# Mutating an antibody Fv against heat shock protein 15

An arginine on a loop of heat shock protein 15 stood out at this site, because both chains of the starting antibody Fv reached it. The structures were computed, and each change in binding was judged by prediction, with nothing measured at the bench.

Target: MRLDKWLWAARFYKTRRLATDEINKGRVKVNGSEAKPARNVAVGDLLTIRKLQTIFEVEVRQLIEQRGPASVATTMYTETDESIKRREHERELRRLSPQPSSETLTSRDKRRLRDVKQGKIF

Starting Fv: VH: EVKLVESGGGLVQPGGSLTLSCATSGFIFSLRHMYWVRQTPEKRLEWVAYIAPDGSNAYYSDAVKGRFTISRDNAKNTLFLQMSRLKSEDTAVYYCARHSYGALYYWGQGTSVTVSS VL: DVVMTQTPLSLPVSLGDQASISCRSSQSLLQLNTGDLLHWYLQKPGQSPKLLIYKVSNRASGVPDRFSGSGSGTDFTLKISRVEAEDLGVYFCSQDIGNFRVTFGGGTKLEIK

Backbone model:
């Protein structure tokens, strides 16, 4: 199954043309290597997908050729633990990053921000 | 630390019903593919059911299709197996398992189900 | 369903011996880019199964390097270079070729002579 078709069917991109374009820009890797849109993917492949400010790392679970509803798309891959940890770490940093004045930060908020920046919580 | 804890097993008569639970912690449950696997008295491992991360898709082994229902409550981080029309062949230790790295990486301790008259 | 066949069913060894367990599948487990979707589990007495090796040859976290896996297609082997007492138990191979219907071998009991 072609990489561009899989990415579209799994709902990483709204159109197959967009998937093709993003692959050609080098924003998708297969097993650590840059790929062409026509590259065949298989179950067990590790895909790195760079979207704006977010990087997904997913393992291919299913090769479904049709683009179904989002509920079907979630069966097609599993996100790696490291990818989830990274995204939740970045999400927590964004939640804490608009700095209130020092008068409004509690000791708990300051401690939490330090722990997130150090990777101790996510 | 990833934790999976099954409960709800017991002794049941043939034709009876039982619901198993698997309480989870230490990971984002709503993003994970989850499984029930059973071990027969002969120690054979058999896949029972699969459920997708959002709970909308489930697949069953032929041995249990139509009799068992897998479900999940993502707000409570809990996986379920509703078993009905139980047969002696359903006697086993039931494990919940979390898929990672292409395999069933994390297993609970299991809960025992005995179907006997 | 993919049928998984293990041999031997029982493997008596002395501590320090090399052990070898065979697993055969009824169809190829090979995937185009990542190799074969064949996994090994160890179930120690009184415990649940624990992942030992995934995708033929990758050791799970905390698994010693005396465990190694090899094979391709339909024929796979697990080797233990020097058996220790903690290695005793039942070994299972399994497959997960992307239809969510995981199947397991019948098990191989590693036990002391």
């Amino acid at each position: 199954m072609r990489l561009d078709k899989w990415l579209w069917a799994a709902r990483f991109y709204k159109t197959r043309r967009l998937a093709t374009d993003e692959i050609n820009k080098g924003r998708v890797k297969v097993n650590g290597s840059e790929a062409k849109p026509a590259r065949n993917v298989a179950v067990g492949d590790l895909l790195t997908i760079r979207k704006l400010q977010t990087i997904f790392e997913v393992e291919v679970r299913q090769l479904i050729e049709q683009r179904g509803p989002a509920s079907v798309a979630t069966t097609m891959y599993t996100e790696t633990d490291e990818s989830i940890k990274r995204r939740e770490h970045e999400r927590e940093l964004r939640r804490l990053s608009p700095q209130p004045s020092s008068e409004t930060l509690t000791s708990r908020d300051k401690r939490r921000l330090r722990d997130v920046k150090q990777g101790k919580i996510f | 630390e990833v934790k999976l804890v099954e409960s709800g097993g017991g002794l049941v008569q043939p034709g009876g019903s039982l619901t198993l639970s698997c309480a989870t912690s230490g990971f984002i449950f709503s993003l994970r593919h989850m499984y029930w696997v059973r071990q027969t008295p002969e120690k054979r491992l058999e896949w029972v059911a699969y459920i997708a991360p959002d709970g909308s898709n489930a697949y069953y082994s032929d041995a249990v299709k139509g009799r068992f229902t897998i479900s999940r409550d993502n707000a409570k981080n809990t996986l379920f197996l509703q078993m009905s029309r139980l047969k002696s062949e359903d006697t086993a230790v039931y494990y919940c398992a979390r898929h990672s790295y292409g395999a069933l990486y994390y297993w609970g301790q299991g809960t025992s189900v005995t179907v006997s008259s | 369903d993919v049928v998984m066949t293990q041999t031997p069913l029982s493997l008596p060894v002395s501590l320090g011996d090399q052990a070898s367990i065979s697993c055969r599948s009824s169809q190829s487990l090979l995937q185009l880019n990542t190799g074969d979707l064949l996994h090994w589990y160890l179930q120690k007495p009184g415990q649940s199964p624990k992942l030992l090796i995934y995708k033929v040859s990758n050791r799970a976290s905390g698994v010693p390097d005396r465990f190694s896996g090899s094979g391709s297609g339909t024929d796979f082997t697990l080797k233990i270079s020097r058996v220790e007492a903690e290695d005793l138990g039942v070994y299972f191979c399994s497959q997960d070729i992307g239809n969510f219907r995981v199947t397991f071998g019948g098990g191989t009991k590693l036990e002391i002579k």

Numbering is sequential along each chain. That arginine, target R61, formed a salt bridge with light D96 and hydrogen bonds with heavy Y35 and H99. Each candidate was made from and compared with the reference, meaning the best design so far.

## Heavy N57->A

In CDR-H2, heavy N57 hydrogen-bonded to the backbone of target S71 and rested against T75. The alanine candidate ranked lower. It only grazed those residues, and a new hydrogen bond from heavy S100 to target D81 apparently could not make up for the lost reach.

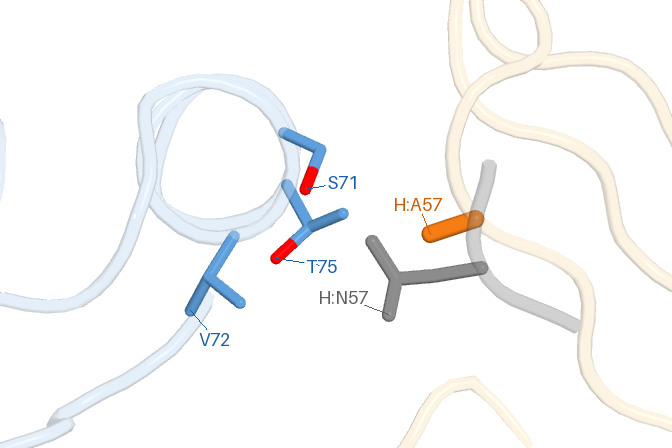
Heavy N57->A, with the old side chain gray, the new one orange, and target S71, V72 and T75 blue. In every panel, a dashed line is a polar contact in that particular model; the text follows the consensus of the predictions, so the two can differ.

## Light T34->I

Light T34, in CDR-L1, lay against target G44 and D45. With isoleucine, the modelled interaction got weaker. No reliable pose emerged, though a larger, greasy side chain may sit poorly beside an aspartate.

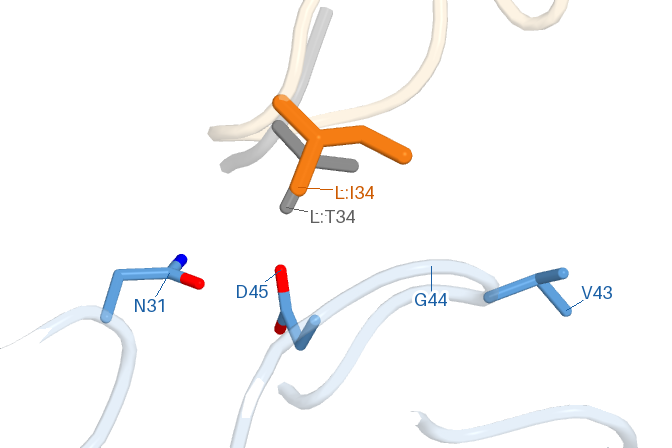
Light T34->I with target N31, V43, G44 and D45.

## Heavy Y50->R and heavy G102->S

Heavy Y50 in CDR-H2 brushed target T75, while the backbone of heavy G102 in CDR-H3 hydrogen-bonded to target E59. This pair was predicted to bind worse. Its placement was uncertain, so neither the added charge nor the loss of glycine's flexibility could be singled out.

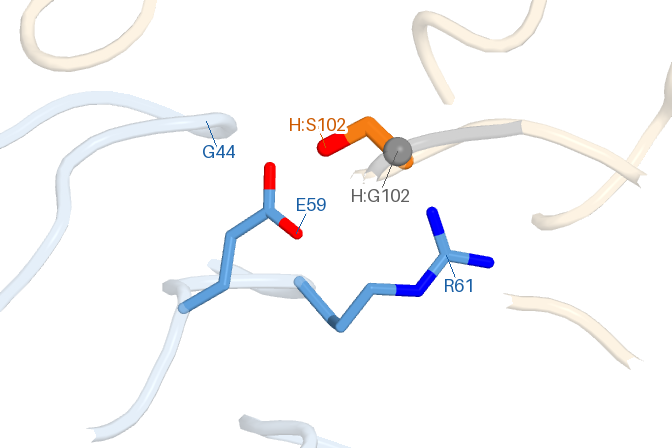
Heavy G102->S laid onto the earlier design's pose, with target G44, E59 and R61.

## Light L32->I and light G98->L

Light L32 in CDR-L1 leaned on target N40, and light G98 in CDR-L3 skimmed target V43, R61 and Q62. The candidate ranked far lower and could not be placed reliably. Leucine may have crowded the space near target R61, but neither mutation was tested alone.

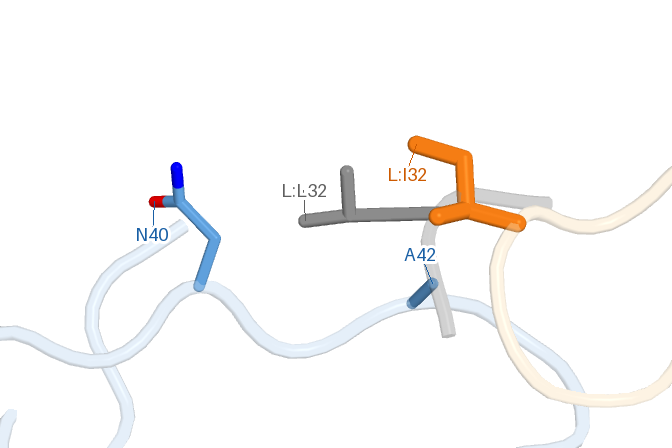
Light L32->I beside target N40 and A42.

## Heavy D54->W and light T34->D

Heavy D54 in CDR-H2 contacted target S71, and light T34 met target G44 and D45. The modelled interaction became much weaker, with no trustworthy pose. Tryptophan's bulk and repulsion between the new aspartate and target D45 were both plausible causes.

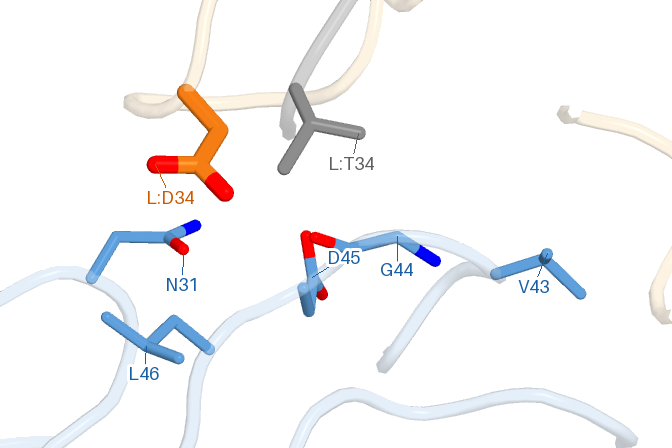
Light T34->D among target N31, V43, G44, D45 and L46.

## Light L32->F and light F100->I

Light L32 touched target N40, while light F100 in CDR-L3 lay across target R61, Q62 and T75. Predicted binding was far worse, and the new contacts could not be established. Removing the ring beside the arginine, or adding one in CDR-L1, may have spoiled the fit.

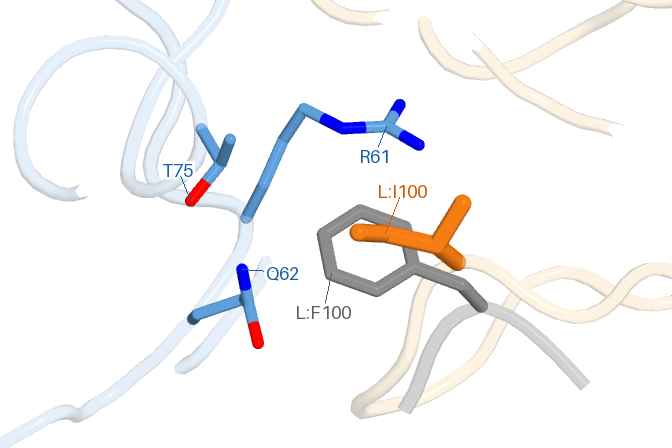
Light F100->I with target R61, Q62 and T75.

## Heavy A52->S and light L32->S

Heavy A52 in CDR-H2 just reached target T75, and light L32 still rested on target N40. The double serine ranked higher and became the reference.

Heavy S52 remained a marginal contact, and light S32 had no consistent partner. Light Q31 also lost its packing with target V43, as did light F100 with target T75, so the contacts did not explain the gain. Serine might suit an exposed loop better than leucine, but either mutation could have been responsible.

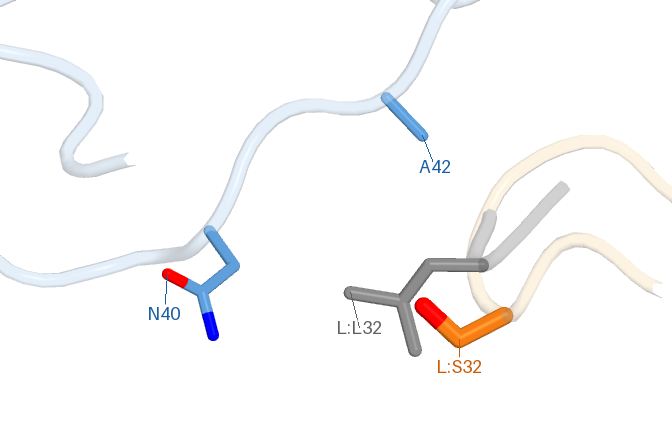
Light L32->S near target N40 and A42.

## Heavy I28->W and heavy H99->F

In the new reference, heavy I28 in CDR-H1 touched target I84, E88 and F122. Heavy H99 in CDR-H3 pressed against target R61 and hydrogen-bonded to it. The ranking hardly moved, and the reference stayed.

Tryptophan kept target I84 and E88, while phenylalanine met target R61 and T78 without the hydrogen bond. New packing may have offset that loss.

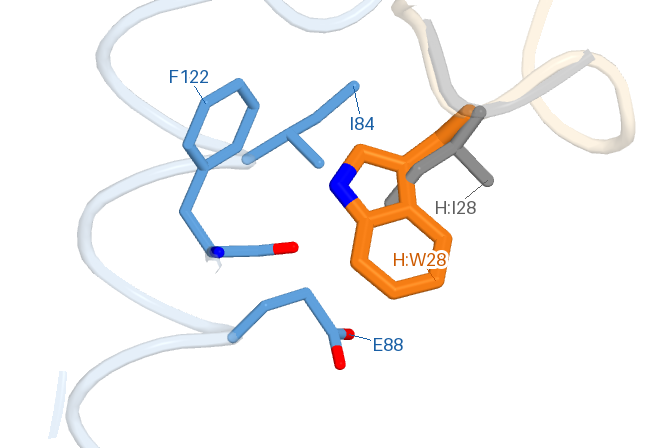
Heavy I28->W with target I84, E88 and F122.

## Heavy H33->N

From CDR-H1, heavy H33 nestled against target T75 and T78 and hydrogen-bonded to the backbone of Y77. This single mutation was predicted to bind far worse, leaving no dependable pose. Asparagine can also form hydrogen bonds, so the ring's shape and reach were probably what mattered.

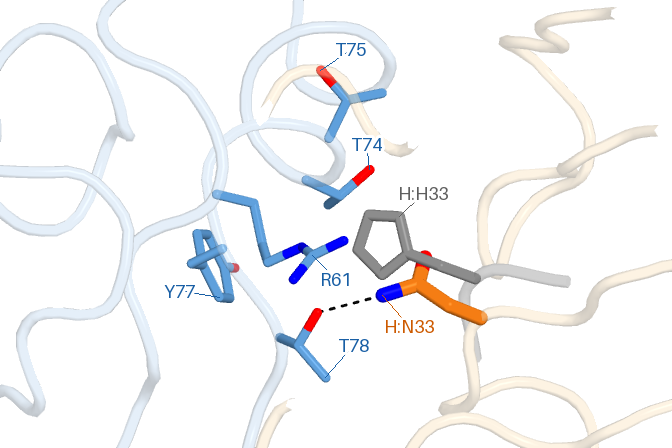
Heavy H33->N among target R61, T74, T75, Y77 and T78.

## Heavy N57->H and light G35->V

Heavy N57 now only rested on target T75, and light G35 in CDR-L1 had no lasting contact. The modelled interaction got stronger, and both mutations were carried forward.

Histidine covered target S71, V72 and T75. Valine reached target G44, while light T34 stopped packing there and light N33 stopped packing against target D45. Fuller coverage of the helix would fit alanine's earlier loss at heavy 57, though the valine's share could not be separated.

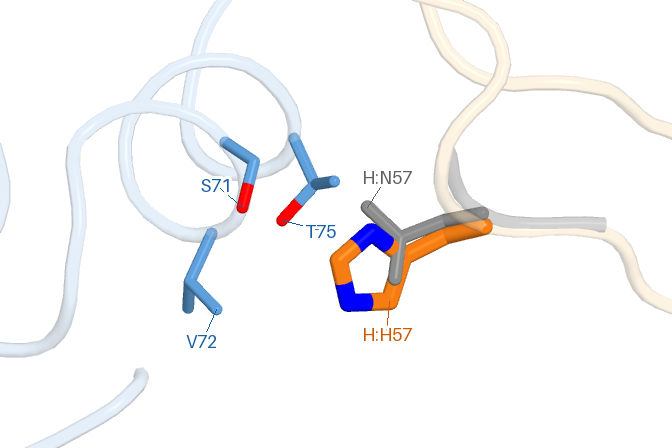
Heavy N57->H beside target S71, V72 and T75.

## Heavy Y101->T

Heavy Y101 in CDR-H3 hydrogen-bonded to target E82 and, through its own backbone, to target E59. Threonine ranked higher, making this candidate the reference.

It made only glancing contact with target E59 and T80, and light F100 no longer lay against target R61. These contacts did not account for the improvement. Perhaps a smaller residue let the loop settle more easily.

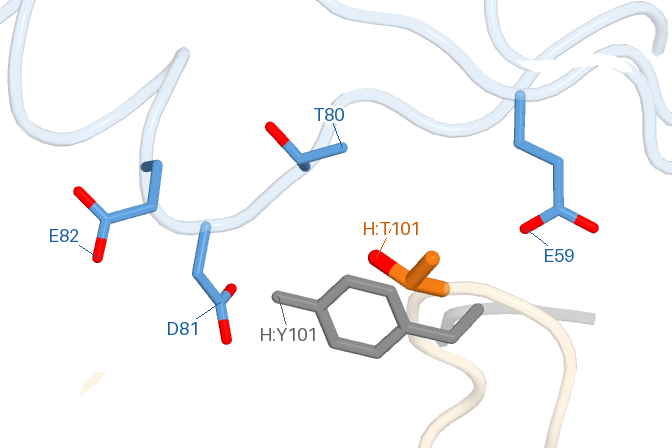
Heavy Y101->T with target E59, T80, D81 and E82.

## Heavy I28->T and heavy S56->K

Heavy I28 sat against target I84 and E88, and heavy S56 in CDR-H2 grazed target S71. Predicted binding was about the same, so neither mutation was kept. Threonine scarcely reached target I84 while lysine settled against S71, possibly trading one peripheral contact for another.

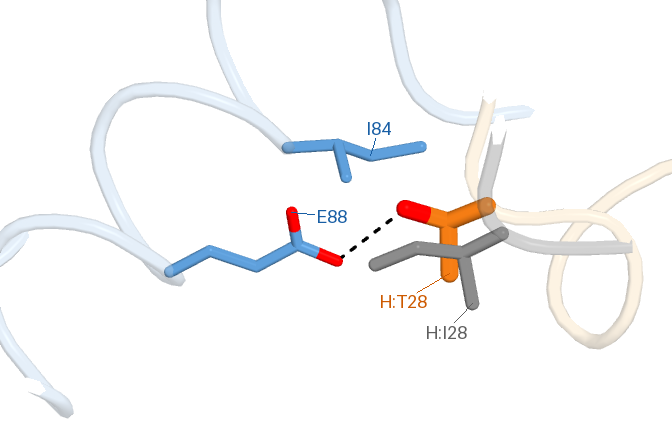
Heavy I28->T near target I84 and E88.

## Heavy I28->T and light Q31->S

Heavy I28 again started on target I84 and E88, while light Q31 in CDR-L1 was back against target V43. The candidate ranked about level with the reference, which was retained.

Threonine hydrogen-bonded to target E88 and packed against it, serine bonded to the backbone of target V43, and heavy T101 gained packing with target E59. The new contacts seemed only to replace what was lost.

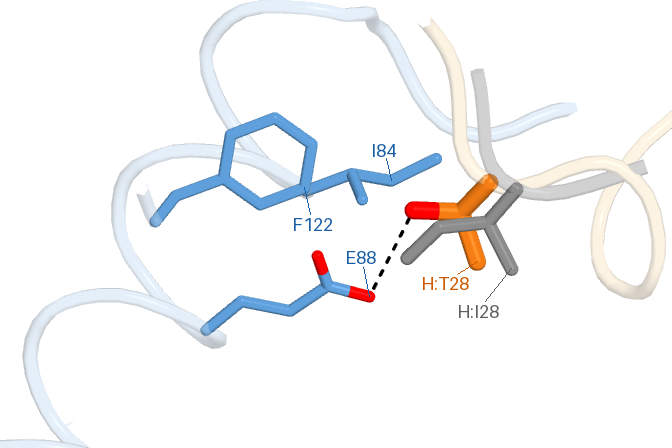
Heavy I28->T with target I84, E88 and F122.

## Light Q31->S

Here light Q31, resting on target V43, was mutated alone. The modelled interaction was essentially unchanged, and the reference stood. Serine again hydrogen-bonded to that valine's backbone, apparently an even exchange for glutamine's packing.

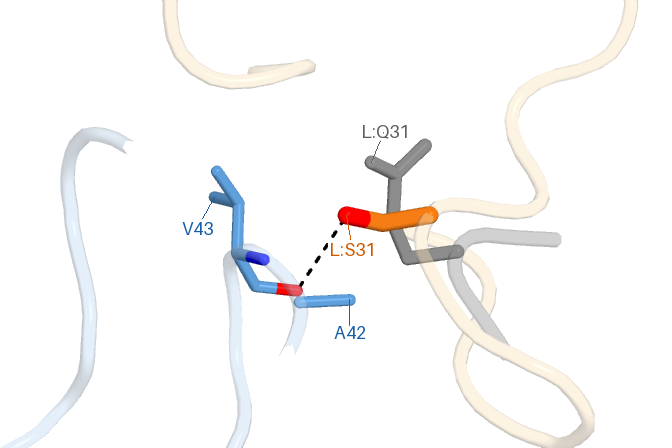
Light Q31->S beside target A42 and V43.

## Light Q31->S and light V35->N

Light Q31 and V35 lay against target V43 and G44, respectively. Replacing both left the ranking about the same, and the pair was not adopted. Serine only brushed target A42, V43 and D45, and asparagine found no stable partner. This suggested that the valine's contact was dispensable.

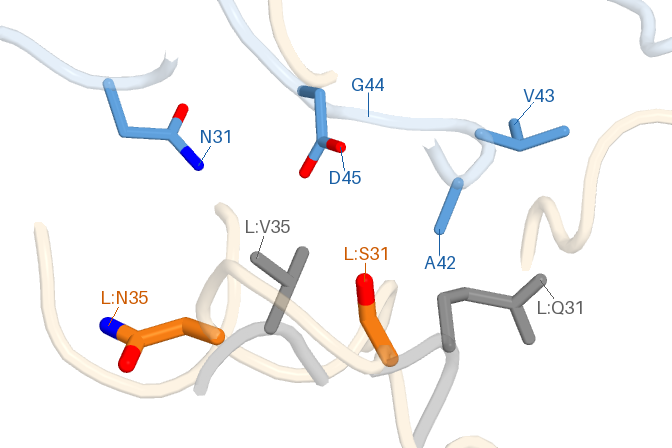
Light Q31->S and V35->N with target N31, A42, V43, G44 and D45.

## Heavy Y50->E and heavy Y106->Q

Heavy Y50 lightly touched target T75, as heavy Y106 in CDR-H3 did target D81. The candidate was predicted to bind worse and was dropped.

Glutamate formed a salt bridge with target R61, but light D96 lost its own, and glutamine held no steady contact. Heavy H33 gained a hydrogen bond and packing with target R61, and heavy T101 met target E59. Rearranging the arginine's partners may have cost more than it added, although losing either tyrosine could also have mattered.

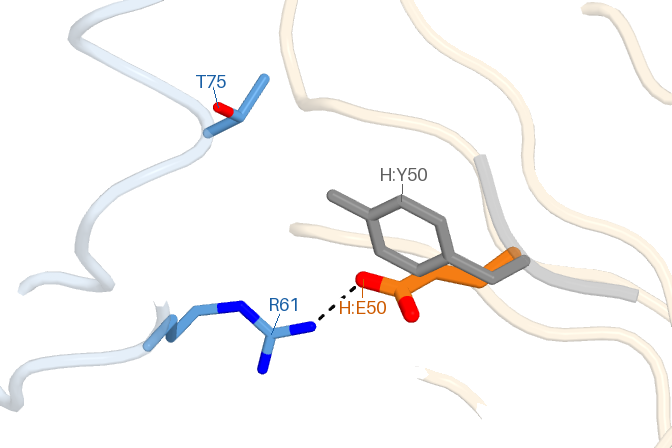
Heavy Y50->E with target R61 and T75.

## The design with heavy A52->S, N57->H and Y101->T, and light L32->S and G35->V

The best design carried these five mutations and ranked far higher than the start, with a confidently predicted interface.

Final Fv: VH: EVKLVESGGGLVQPGGSLTLSCATSGFIFSLRHMYWVRQTPEKRLEWVAYISPDGSHAYYSDAVKGRFTISRDNAKNTLFLQMSRLKSEDTAVYYCARHSTGALYYWGQGTSVTVSS VL: DVVMTQTPLSLPVSLGDQASISCRSSQSLLQSNTVDLLHWYLQKPGQSPKLLIYKVSNRASGVPDRFSGSGSGTDFTLKISRVEAEDLGVYFCSQDIGNFRVTFGGGTKLEIK

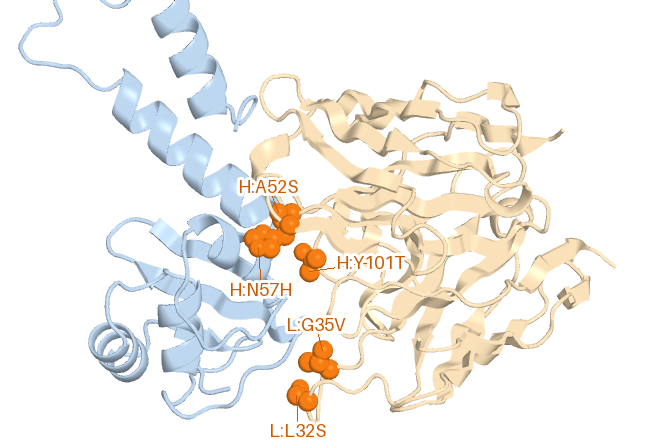
The whole final complex, with the target pale blue, the binder pale orange, and side chains that differ from the start as orange spheres.

## What this target wants from a binder

The predictions favored histidine at heavy 33, fitted against target T75, Y77 and T78, where even asparagine was very costly. They also favored threonine over tyrosine at heavy 101 and, less certainly, a side chain at heavy 57 large enough to span target S71, V72 and T75.

The best model held target R61 with light D96 and heavy H99. It matched target D81 with basic heavy R32 and R98, and target E59 with light K55 and the backbone of heavy G102. Those charged binder residues were never mutated, so their importance was inferred from structure alone. Hydrophobic contacts came from heavy L31 on target I84, light L37 on target V43 and light F100 on target Q62.

Heavy 28 and light 31 tolerated other side chains. The predictions argued against alanine at heavy 57 and isoleucine at light 34. On paired evidence only, they also discouraged charge at heavy 50, aspartate at light 34, isoleucine or phenylalanine at light 32, added bulk at heavy 54 or light 98, and losing the ring at light 100.